A helical surface that mixes greasy side chains with charged ones poses a chemical problem: a binder has to cover the hydrophobic patches without stranding the charges beside them. That is the task on this putative toxin-antitoxin system toxin component, a PIN family protein from Bacillaceae.

Target sequence: MKLVVDSSTIIRGLFRKFTEPAYIVDRIADNSYQLLMTEEMAKELLIAIYIACRAAKLDESSTKKYLRAIATFTLAAQKVKIRTKFTSCSDPDDNMFIECAINGKAKYCISSDPSIYTIKSYCKNQHELNLIKDIDFFNPEKFYEHITKVKK

Starting design, a 90-residue minibinder: MVEFFKELKEALIERYKEEINAETDLEEKLYITKFYIIVTEVQIEMVELYLKYKAKDEEEKKEAREIIKELKRFKKFLKKKAERLKKLLQ

A model of the two together, with the target as the first chain:
Amino acid sequence: MKLVVDSSTIIRGLFRKFTEPAYIVDRIADNSYQLLMTEEMAKELLIAIYIACRAAKLDESSTKKYLRAIATFTLAAQKVKIRTKFTSCSDPDDNMFIECAINGKAKYCISSDPSIYTIKSYCKNQHELNLIKDIDFFNPEKFYEHITKVKK
Amino acid sequence: MVEFFKELKEALIERYKEEINAETDLEEKLYITKFYIIVTEVQIEMVELYLKYKAKDEEEKKEAREIIKELKRFKKFLKKKAERLKKLLQ
């Protein structure tokens, strides 16, 4: 199963055990889910974990652990080349996640950012709506409910 | 993939320069410098894993080795900077 996950969800999943983000991260780590990334997304994620570790004032052992985990994810992720652009996000910086999902043929695109997970409700461009029609957009909590609905 | 590692290295160096130049407290400068030693070590490990298991041909391997050399040079620079900062804090 191919998915796109934003940086904050991956970082939350590493820092906070027994959460919906942690479930997603664990399924990426055990190869149940195939993470899709562009090189720009990988750079953002690597920078974001550096910032998070520095802000939390983690000791050296914990810092190395989290940096190595993120490095492993970026090396193992399927790299996506962008051929088809997307422009409809209310925050232009978020278009790259949807572009990755389109060009990588993701089943799911997961983000807590409303600009991303509500895209189908506010996008007015019919061509771009058609590009994303088969992609399911969720925040982590809704994704967990969706994938585990039999256990609800 | 080697172009990604080049860009990541350049981003690392530039971000260090920005953070160190924005900070005025010597103890915080030392913390930042030690933090970037760790980050640089992990980037070296990441490129070494790529070189060992994923690099496709001798051109990619040559480029990856050059990136490792540059990262090791930056790590050496950071270690020297940390020693100077420690002496100033004595």

All structures and binding outcomes here are computed, not measured. The binder meets the target mainly through its first two helices. Each candidate mutates the working design, the best so far, and is compared with it.

## Candidate 1: both helices

For F4→I/R15→Y/I38→K, we'd expect weaker binding than the starting design's. Binder F4 lies against target E39, A42 and L46, binder R15 grazes target I47 and I51, and binder I38 rests on target E60 and K64. The mutations remove an aromatic ring, add another, and put a positive charge near the target's lysine. The variant has no reliable pose, so the cause stays open.

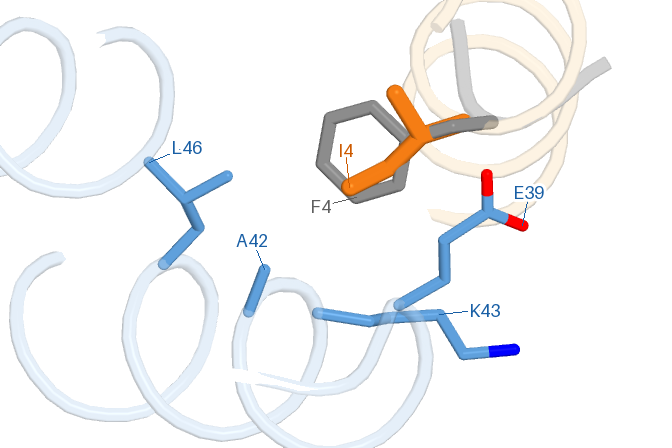
F4→I overlaid on the earlier pose near target E39, A42, K43 and L46, with the old side chain gray, the new one orange and target residues blue. Each close-up shows one of several predicted models, with close polar atoms joined by dashes; the discussion ignores those that don't recur across predictions.

## Candidate 2: around an arginine

With F4→Y/E19→I/F35→N, predicted affinity is reduced. Binder E19 forms a salt bridge with target R54, while binder F35 nestles among target Y50, C53, R54 and T63. Isoleucine has no charge, asparagine offers little hydrophobic surface, and tyrosine adds a hydroxyl at position 4. Any of these could explain why no convincing complex emerges.

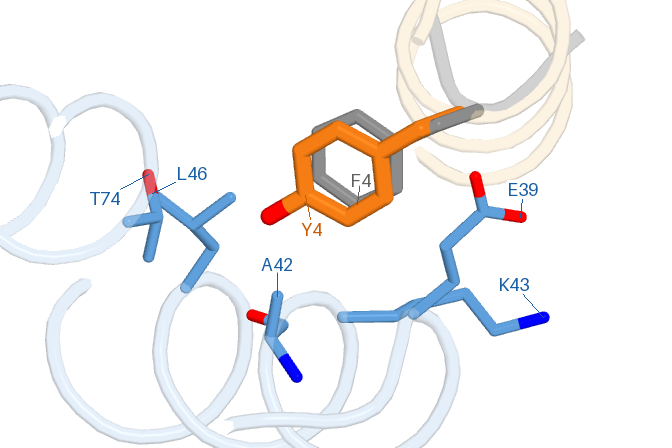
F4→Y overlaid on the earlier pose, near target E39, A42, K43 and L46.

## Candidate 3: acid to amide

As a result of E19→Q, predicted affinity decreases. Glutamine keeps roughly the shape of the binder's glutamate but cannot make its salt bridge to target R54. The docking becomes uncertain with this change alone, suggesting that the charge itself matters.

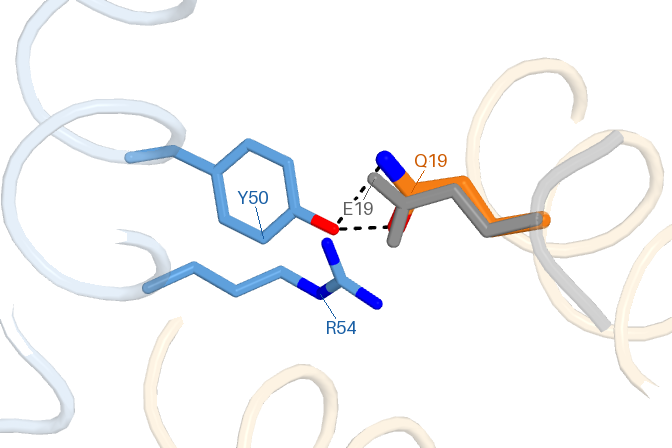
E19→Q with target Y50 and R54.

## Candidate 4: a ring on helix 2

I38→F gives a binder predicted to be looser than the working design. The binder's isoleucine sits against target E60 and K64, whose side chains have greasy stems beneath their charged tips. A rigid ring may be too bulky here, though there is no dependable pose to confirm a clash.

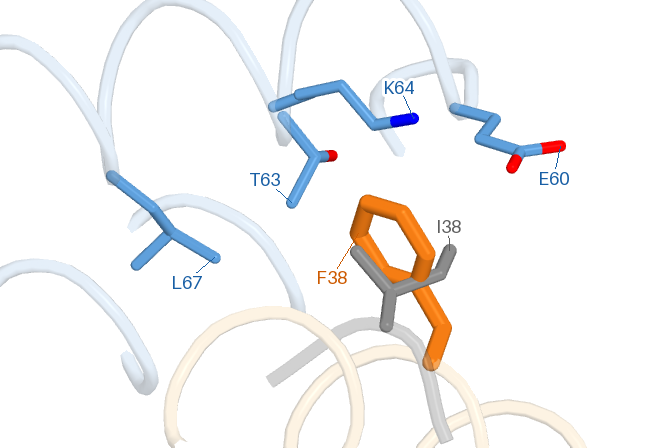
I38→F with target E60, T63, K64 and L67.

## Candidate 5: along helix 2

We'd expect Y31→D/F35→T/K54→M to bind more weakly. Binder Y31 leans on target K57, F35 covers the patch around target Y50, and binder K54 hydrogen-bonds to the backbone of target L75. Two rings become small polar groups, and methionine cannot donate that bond. The model cannot place this variant with confidence, and the effects are inseparable.

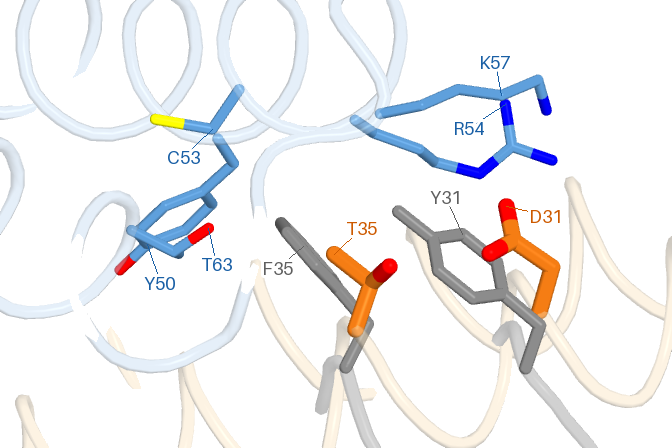
F35→T and Y31→D with target Y50, C53, R54, K57 and T63.

## Candidate 6: acid to base

Predicted affinity after E19→K is reduced. The binder now offers a positive charge where its glutamate paired with target R54, and no clear binding mode results. Together with the glutamine variant, this points to a need for negative charge. The starting design remains the working design.

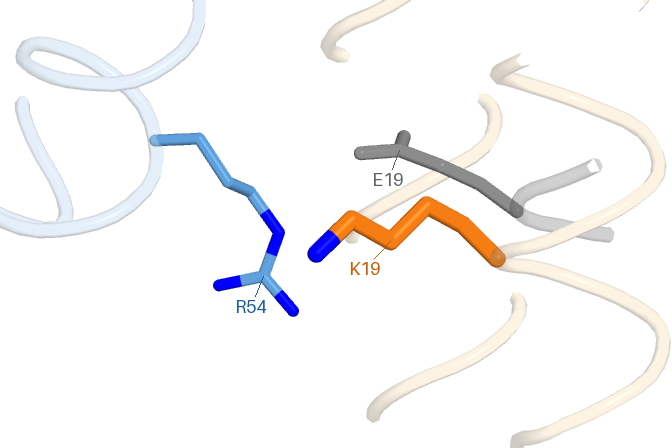
E19→K with target R54.

## Candidate 7: the N-terminus

As a result of M1→H, predicted affinity increases greatly. The binder's first residue, in a loop, leaves target K79 and settles against target E39. Elsewhere, binder M46 gains contact with target L46, while binder F5 largely lets go of target L75. The benefit may come from engaging E39 or from this wider repacking. This becomes the working design.

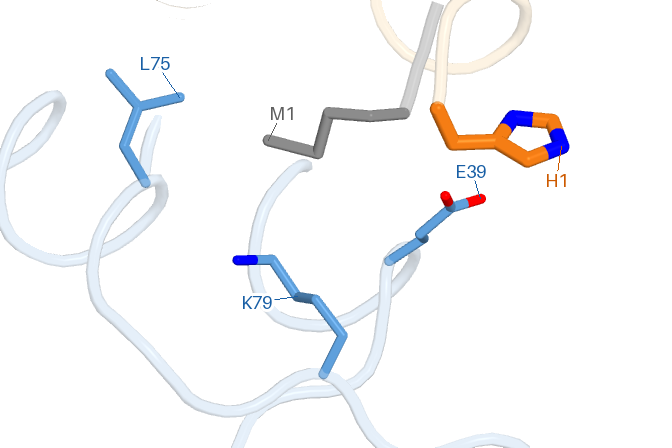
M1→H with target E39, L75 and K79.

## Candidate 8: methionines and a charge

H1→M/E28→K/M46→L is predicted to make a far looser binder. It undoes the histidine, reverses the charge that bridges to target R54 and K57, and shortens the side chain touching target L46, A71 and L75. Repulsion at binder position 28 is plausible, but with no trustworthy pose it is only one suspect.

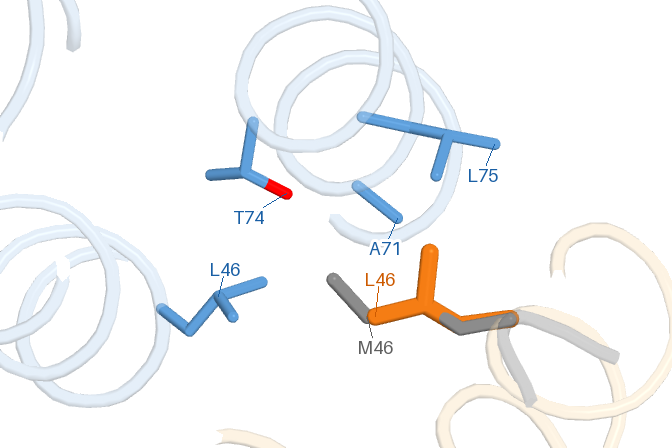
M46→L with target L46, A71, T74 and L75.

## Candidate 9: hydrophobic swaps

For H1→M/L8→I/F35→W, we'd expect much weaker binding. Besides removing the histidine beside target E39, this changes the branching of binder L8, which touches target L46, and enlarges the ring beside target Y50 and C53. The new residues are all hydrophobic, yet the binder finds no settled position, hinting that shape matters too.

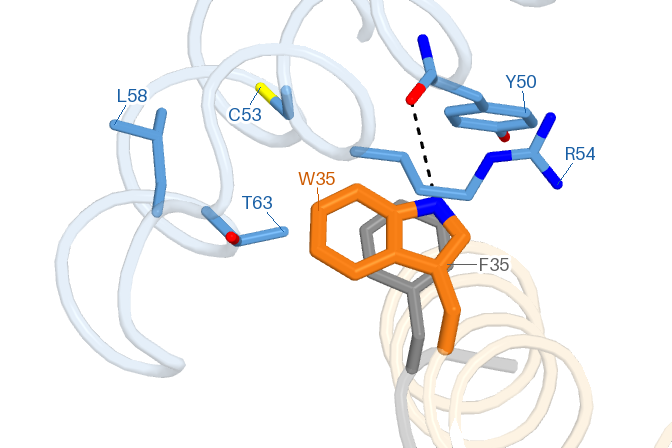
F35→W with target Y50, C53, R54, L58 and T63.

## Candidate 10: methionine to leucine

With M46→L alone, predicted affinity is sharply reduced. The binder's new leucine still touches target A71 and L75 but no longer reaches target L46, and binder V42 loses target R68. A new hydrogen bond from binder H1 to target E39 and contact between binder I38 and target T63 do not compensate. Methionine's flexible length seems to be what spans this patch.

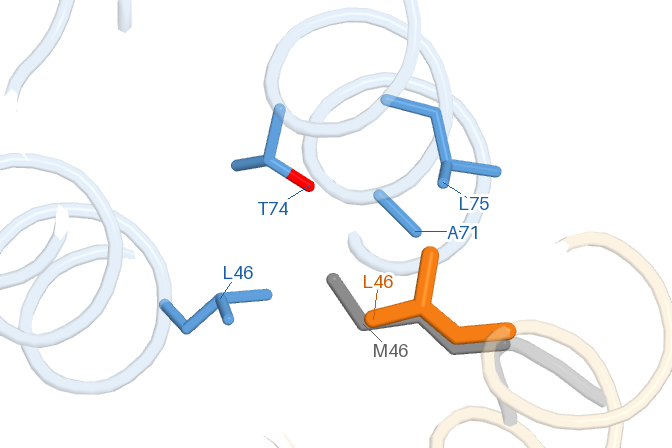
M46→L with target L46, A71, T74 and L75.

## Candidate 11: polar replacements

As a result of F5→Y/I32→Q/F35→E, predicted affinity decreases steeply. Binder F5 only brushes target L75, but I32 and F35 both press on target R54. Glutamate might in principle pair with that arginine, but it gives up the ring's cover of target Y50 and C53. The complex is too uncertain to assign blame.

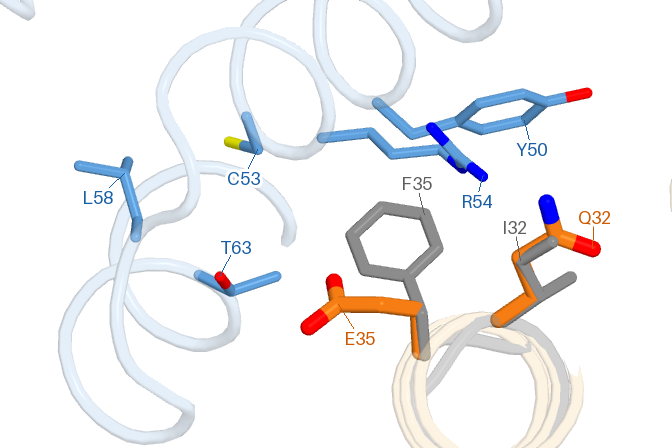
F35→E and I32→Q overlaid on the earlier pose, near target Y50, C53, R54 and T63.

## Candidate 12: shorter acids and a hydroxyl

F4→Y/E28→D/E41→D yields a binder predicted to be looser. Binder E28 bridges to target R54 and K57, and binder E41 to target K64. Neither aspartate keeps a steady contact, presumably because each is a carbon too short. The tyrosine retains target E39, A42 and K43 but loses L46, while binder F5 regains target L75. The lost bridges are a likely cost, though not an isolated one.

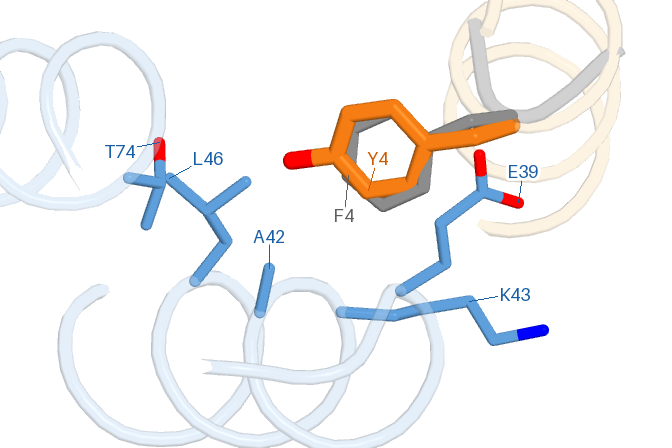
F4→Y with target E39, A42, K43 and L46.

## Candidate 13: rearranging the rings

We'd expect F4→M/Y36→W/K54→Q to bind more strongly. Binder Y36 has no steady partner, whereas the larger tryptophan reaches target Y50. Binder Q54 hydrogen-bonds to the backbone of target L75, which the lysine by now hardly touches. M4 keeps target E39 and A42 but gives up K43 and L46, and binder L8 and I38 pick up target K43 and T63, respectively. The credit cannot be divided, and all three mutations enter the working design.

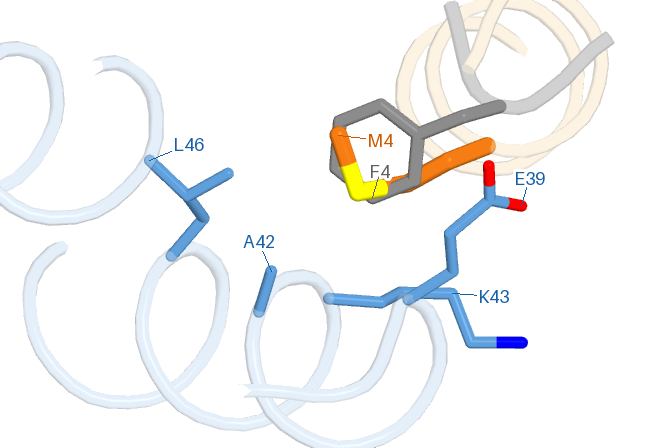
F4→M with target E39, A42, K43 and L46.

## Candidate 14: branching on helix 1

Predicted affinity after M4→I is greatly reduced. The binder's isoleucine touches target E39 but misses A42, and binder L8 slips off target K43. New contacts farther away, from binder E19, E28 and I32 to target Y50, K57 and R54, respectively, do not make up for it. Branching next to the backbone probably denies isoleucine the reach that methionine has.

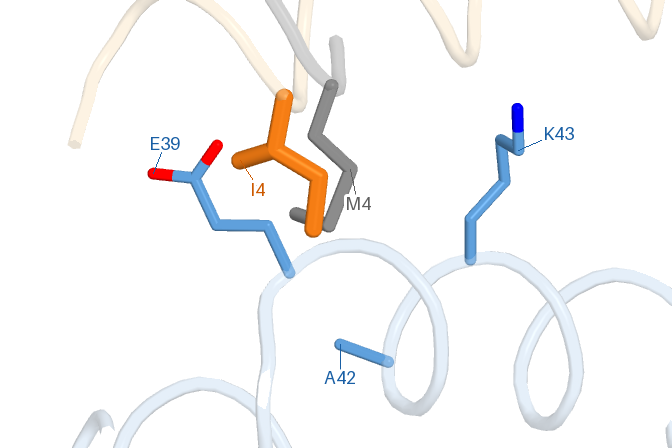
M4→I with target E39, A42 and K43.

## Candidate 15: smaller side chains

As a result of E41→S/V42→A/E45→A, predicted affinity falls a long way. Binder E41 and E45 form salt bridges with target K64 and R68, while V42 fits against target L67 and R68. Trimming them removes charge pairing and hydrophobic cover together, which could explain the absence of a credible pose.

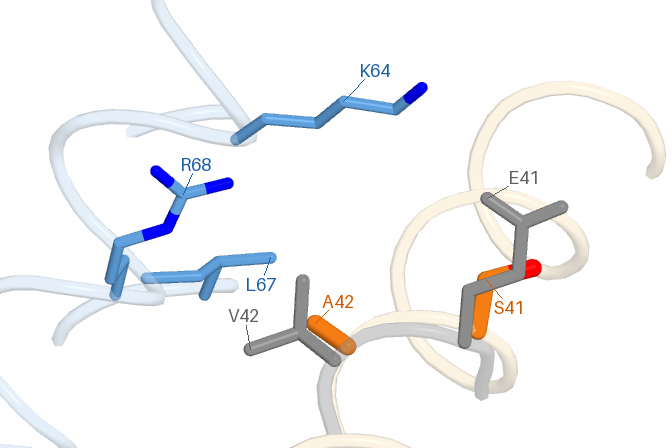
V42→A and E41→S with target K64, L67 and R68.

## Candidate 16: charges on helix 2

E28→R/F35→K/E45→D is predicted to produce a much looser binder. Positive charges replace both an acid and a ring that contact target R54, and the acid paired with target R68 gets shorter. Repulsion and lost packing are reasonable guesses, but the modelled arrangement is too doubtful to distinguish them.

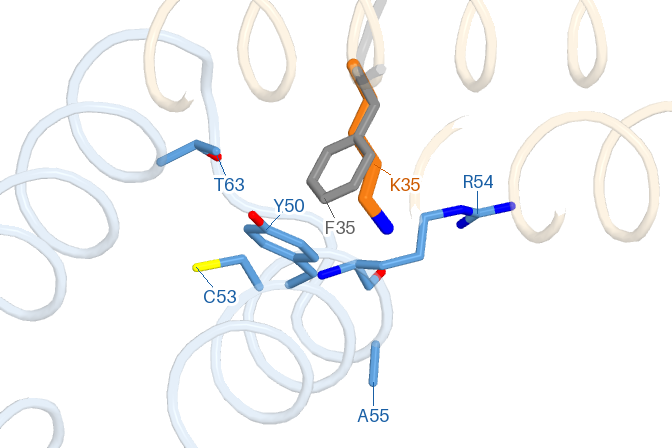
F35→K overlaid on the earlier pose, near target Y50, C53, R54 and T63.

## Candidate 17: a ring and a relocated acid

For M4→F/E45→Q/L49→E, we'd expect far weaker binding. Phenylalanine returns to the position facing target E39 and A42, the acid paired with target R68 is neutralized, and a charge replaces binder L49 against hydrophobic target L75. No reliable complex forms. Since earlier designs dock with F4, the other two mutations are the likelier culprits.

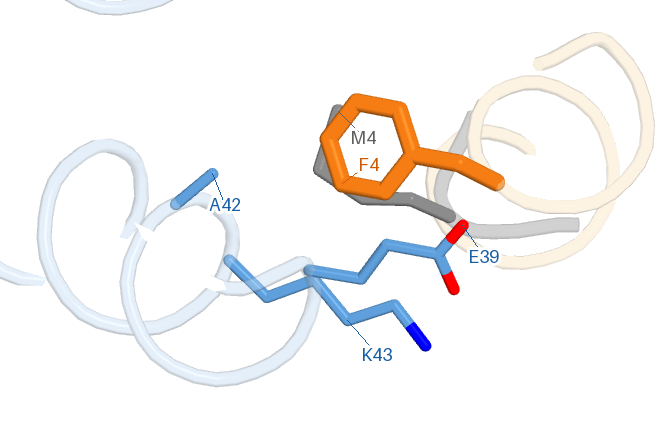
M4→F with target E39, A42 and K43.

## Candidate 18: a relocated histidine

With H1→M/R15→H/L49→F, predicted affinity is improved. Binder R15 rests on target I51, whereas H15 lies against target Y50 and hydrogen-bonds to it. F49 keeps the contact with target L75 using a broader side chain. M1 preserves the backbone hydrogen bond that H1 makes to target E39 and also reaches K79, so histidine is evidently dispensable there in this setting. Binder M4 now meets target L46, and binder E7 meets K43, though it also nears the like charge of E40. No mutation is isolated, and all three are kept.

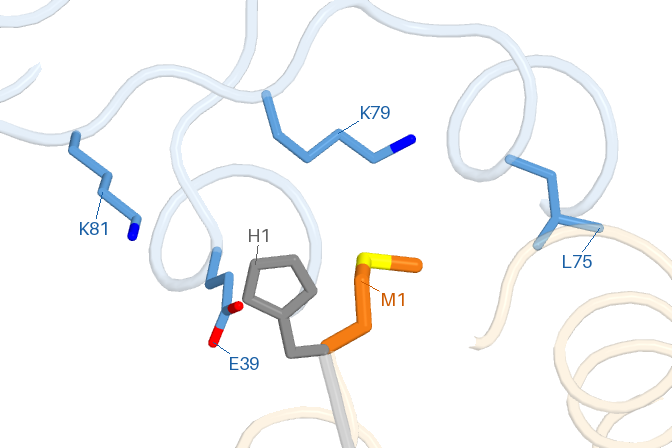
H1→M with target E39, L75, K79 and K81.

## What this target wants

Candidate 18 is the best design overall, with a confidently modelled interface and far stronger predicted binding than the start. Its net mutations are F4→M/R15→H/Y36→W/L49→F/K54→Q.

Final sequence: MVEMFKELKEALIEHYKEEINAETDLEEKLYITKFWIIVTEVQIEMVEFYLKYQAKDEEEKKEAREIIKELKRFKKFLKKKAERLKKLLQ

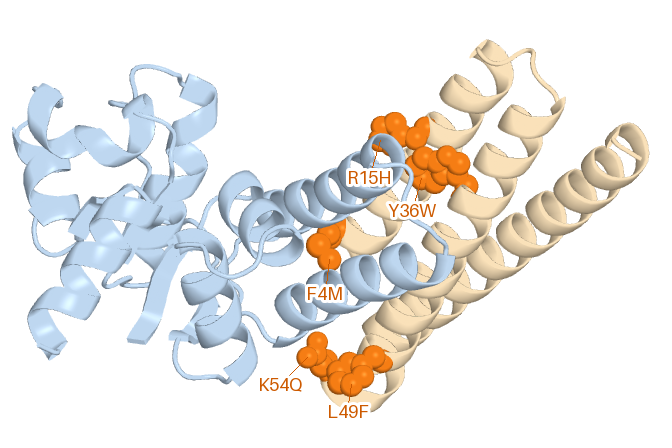
The final complex, with the target pale blue, the binder pale orange and side chains that differ from the start as orange spheres.

The predictions favor hydrophobic side chains with the right reach. Binder position 46 prefers methionine to leucine for spanning target L46, A71 and L75. Position 4 prefers methionine to isoleucine beside target A42, and position 38 prefers isoleucine to phenylalanine against target E60 and K64.

Around target Y50, the favored design has F35, W36 and a hydrogen-bonding H15. At target L75, it offers F49 for the side chain and Q54 for the backbone, while its N-terminus engages target E39. Most of these assignments rest on combined mutations, including F35, whose every replacement appears in a variant predicted to bind more weakly.

The target's arginines favor acidic partners: binder E19 and E28 for R54, and E45 for R68, with the clearest evidence at E19. The predictions argue against neutralizing, reversing or shortening these glutamates, and against putting charges where the binder covers a hydrophobic patch.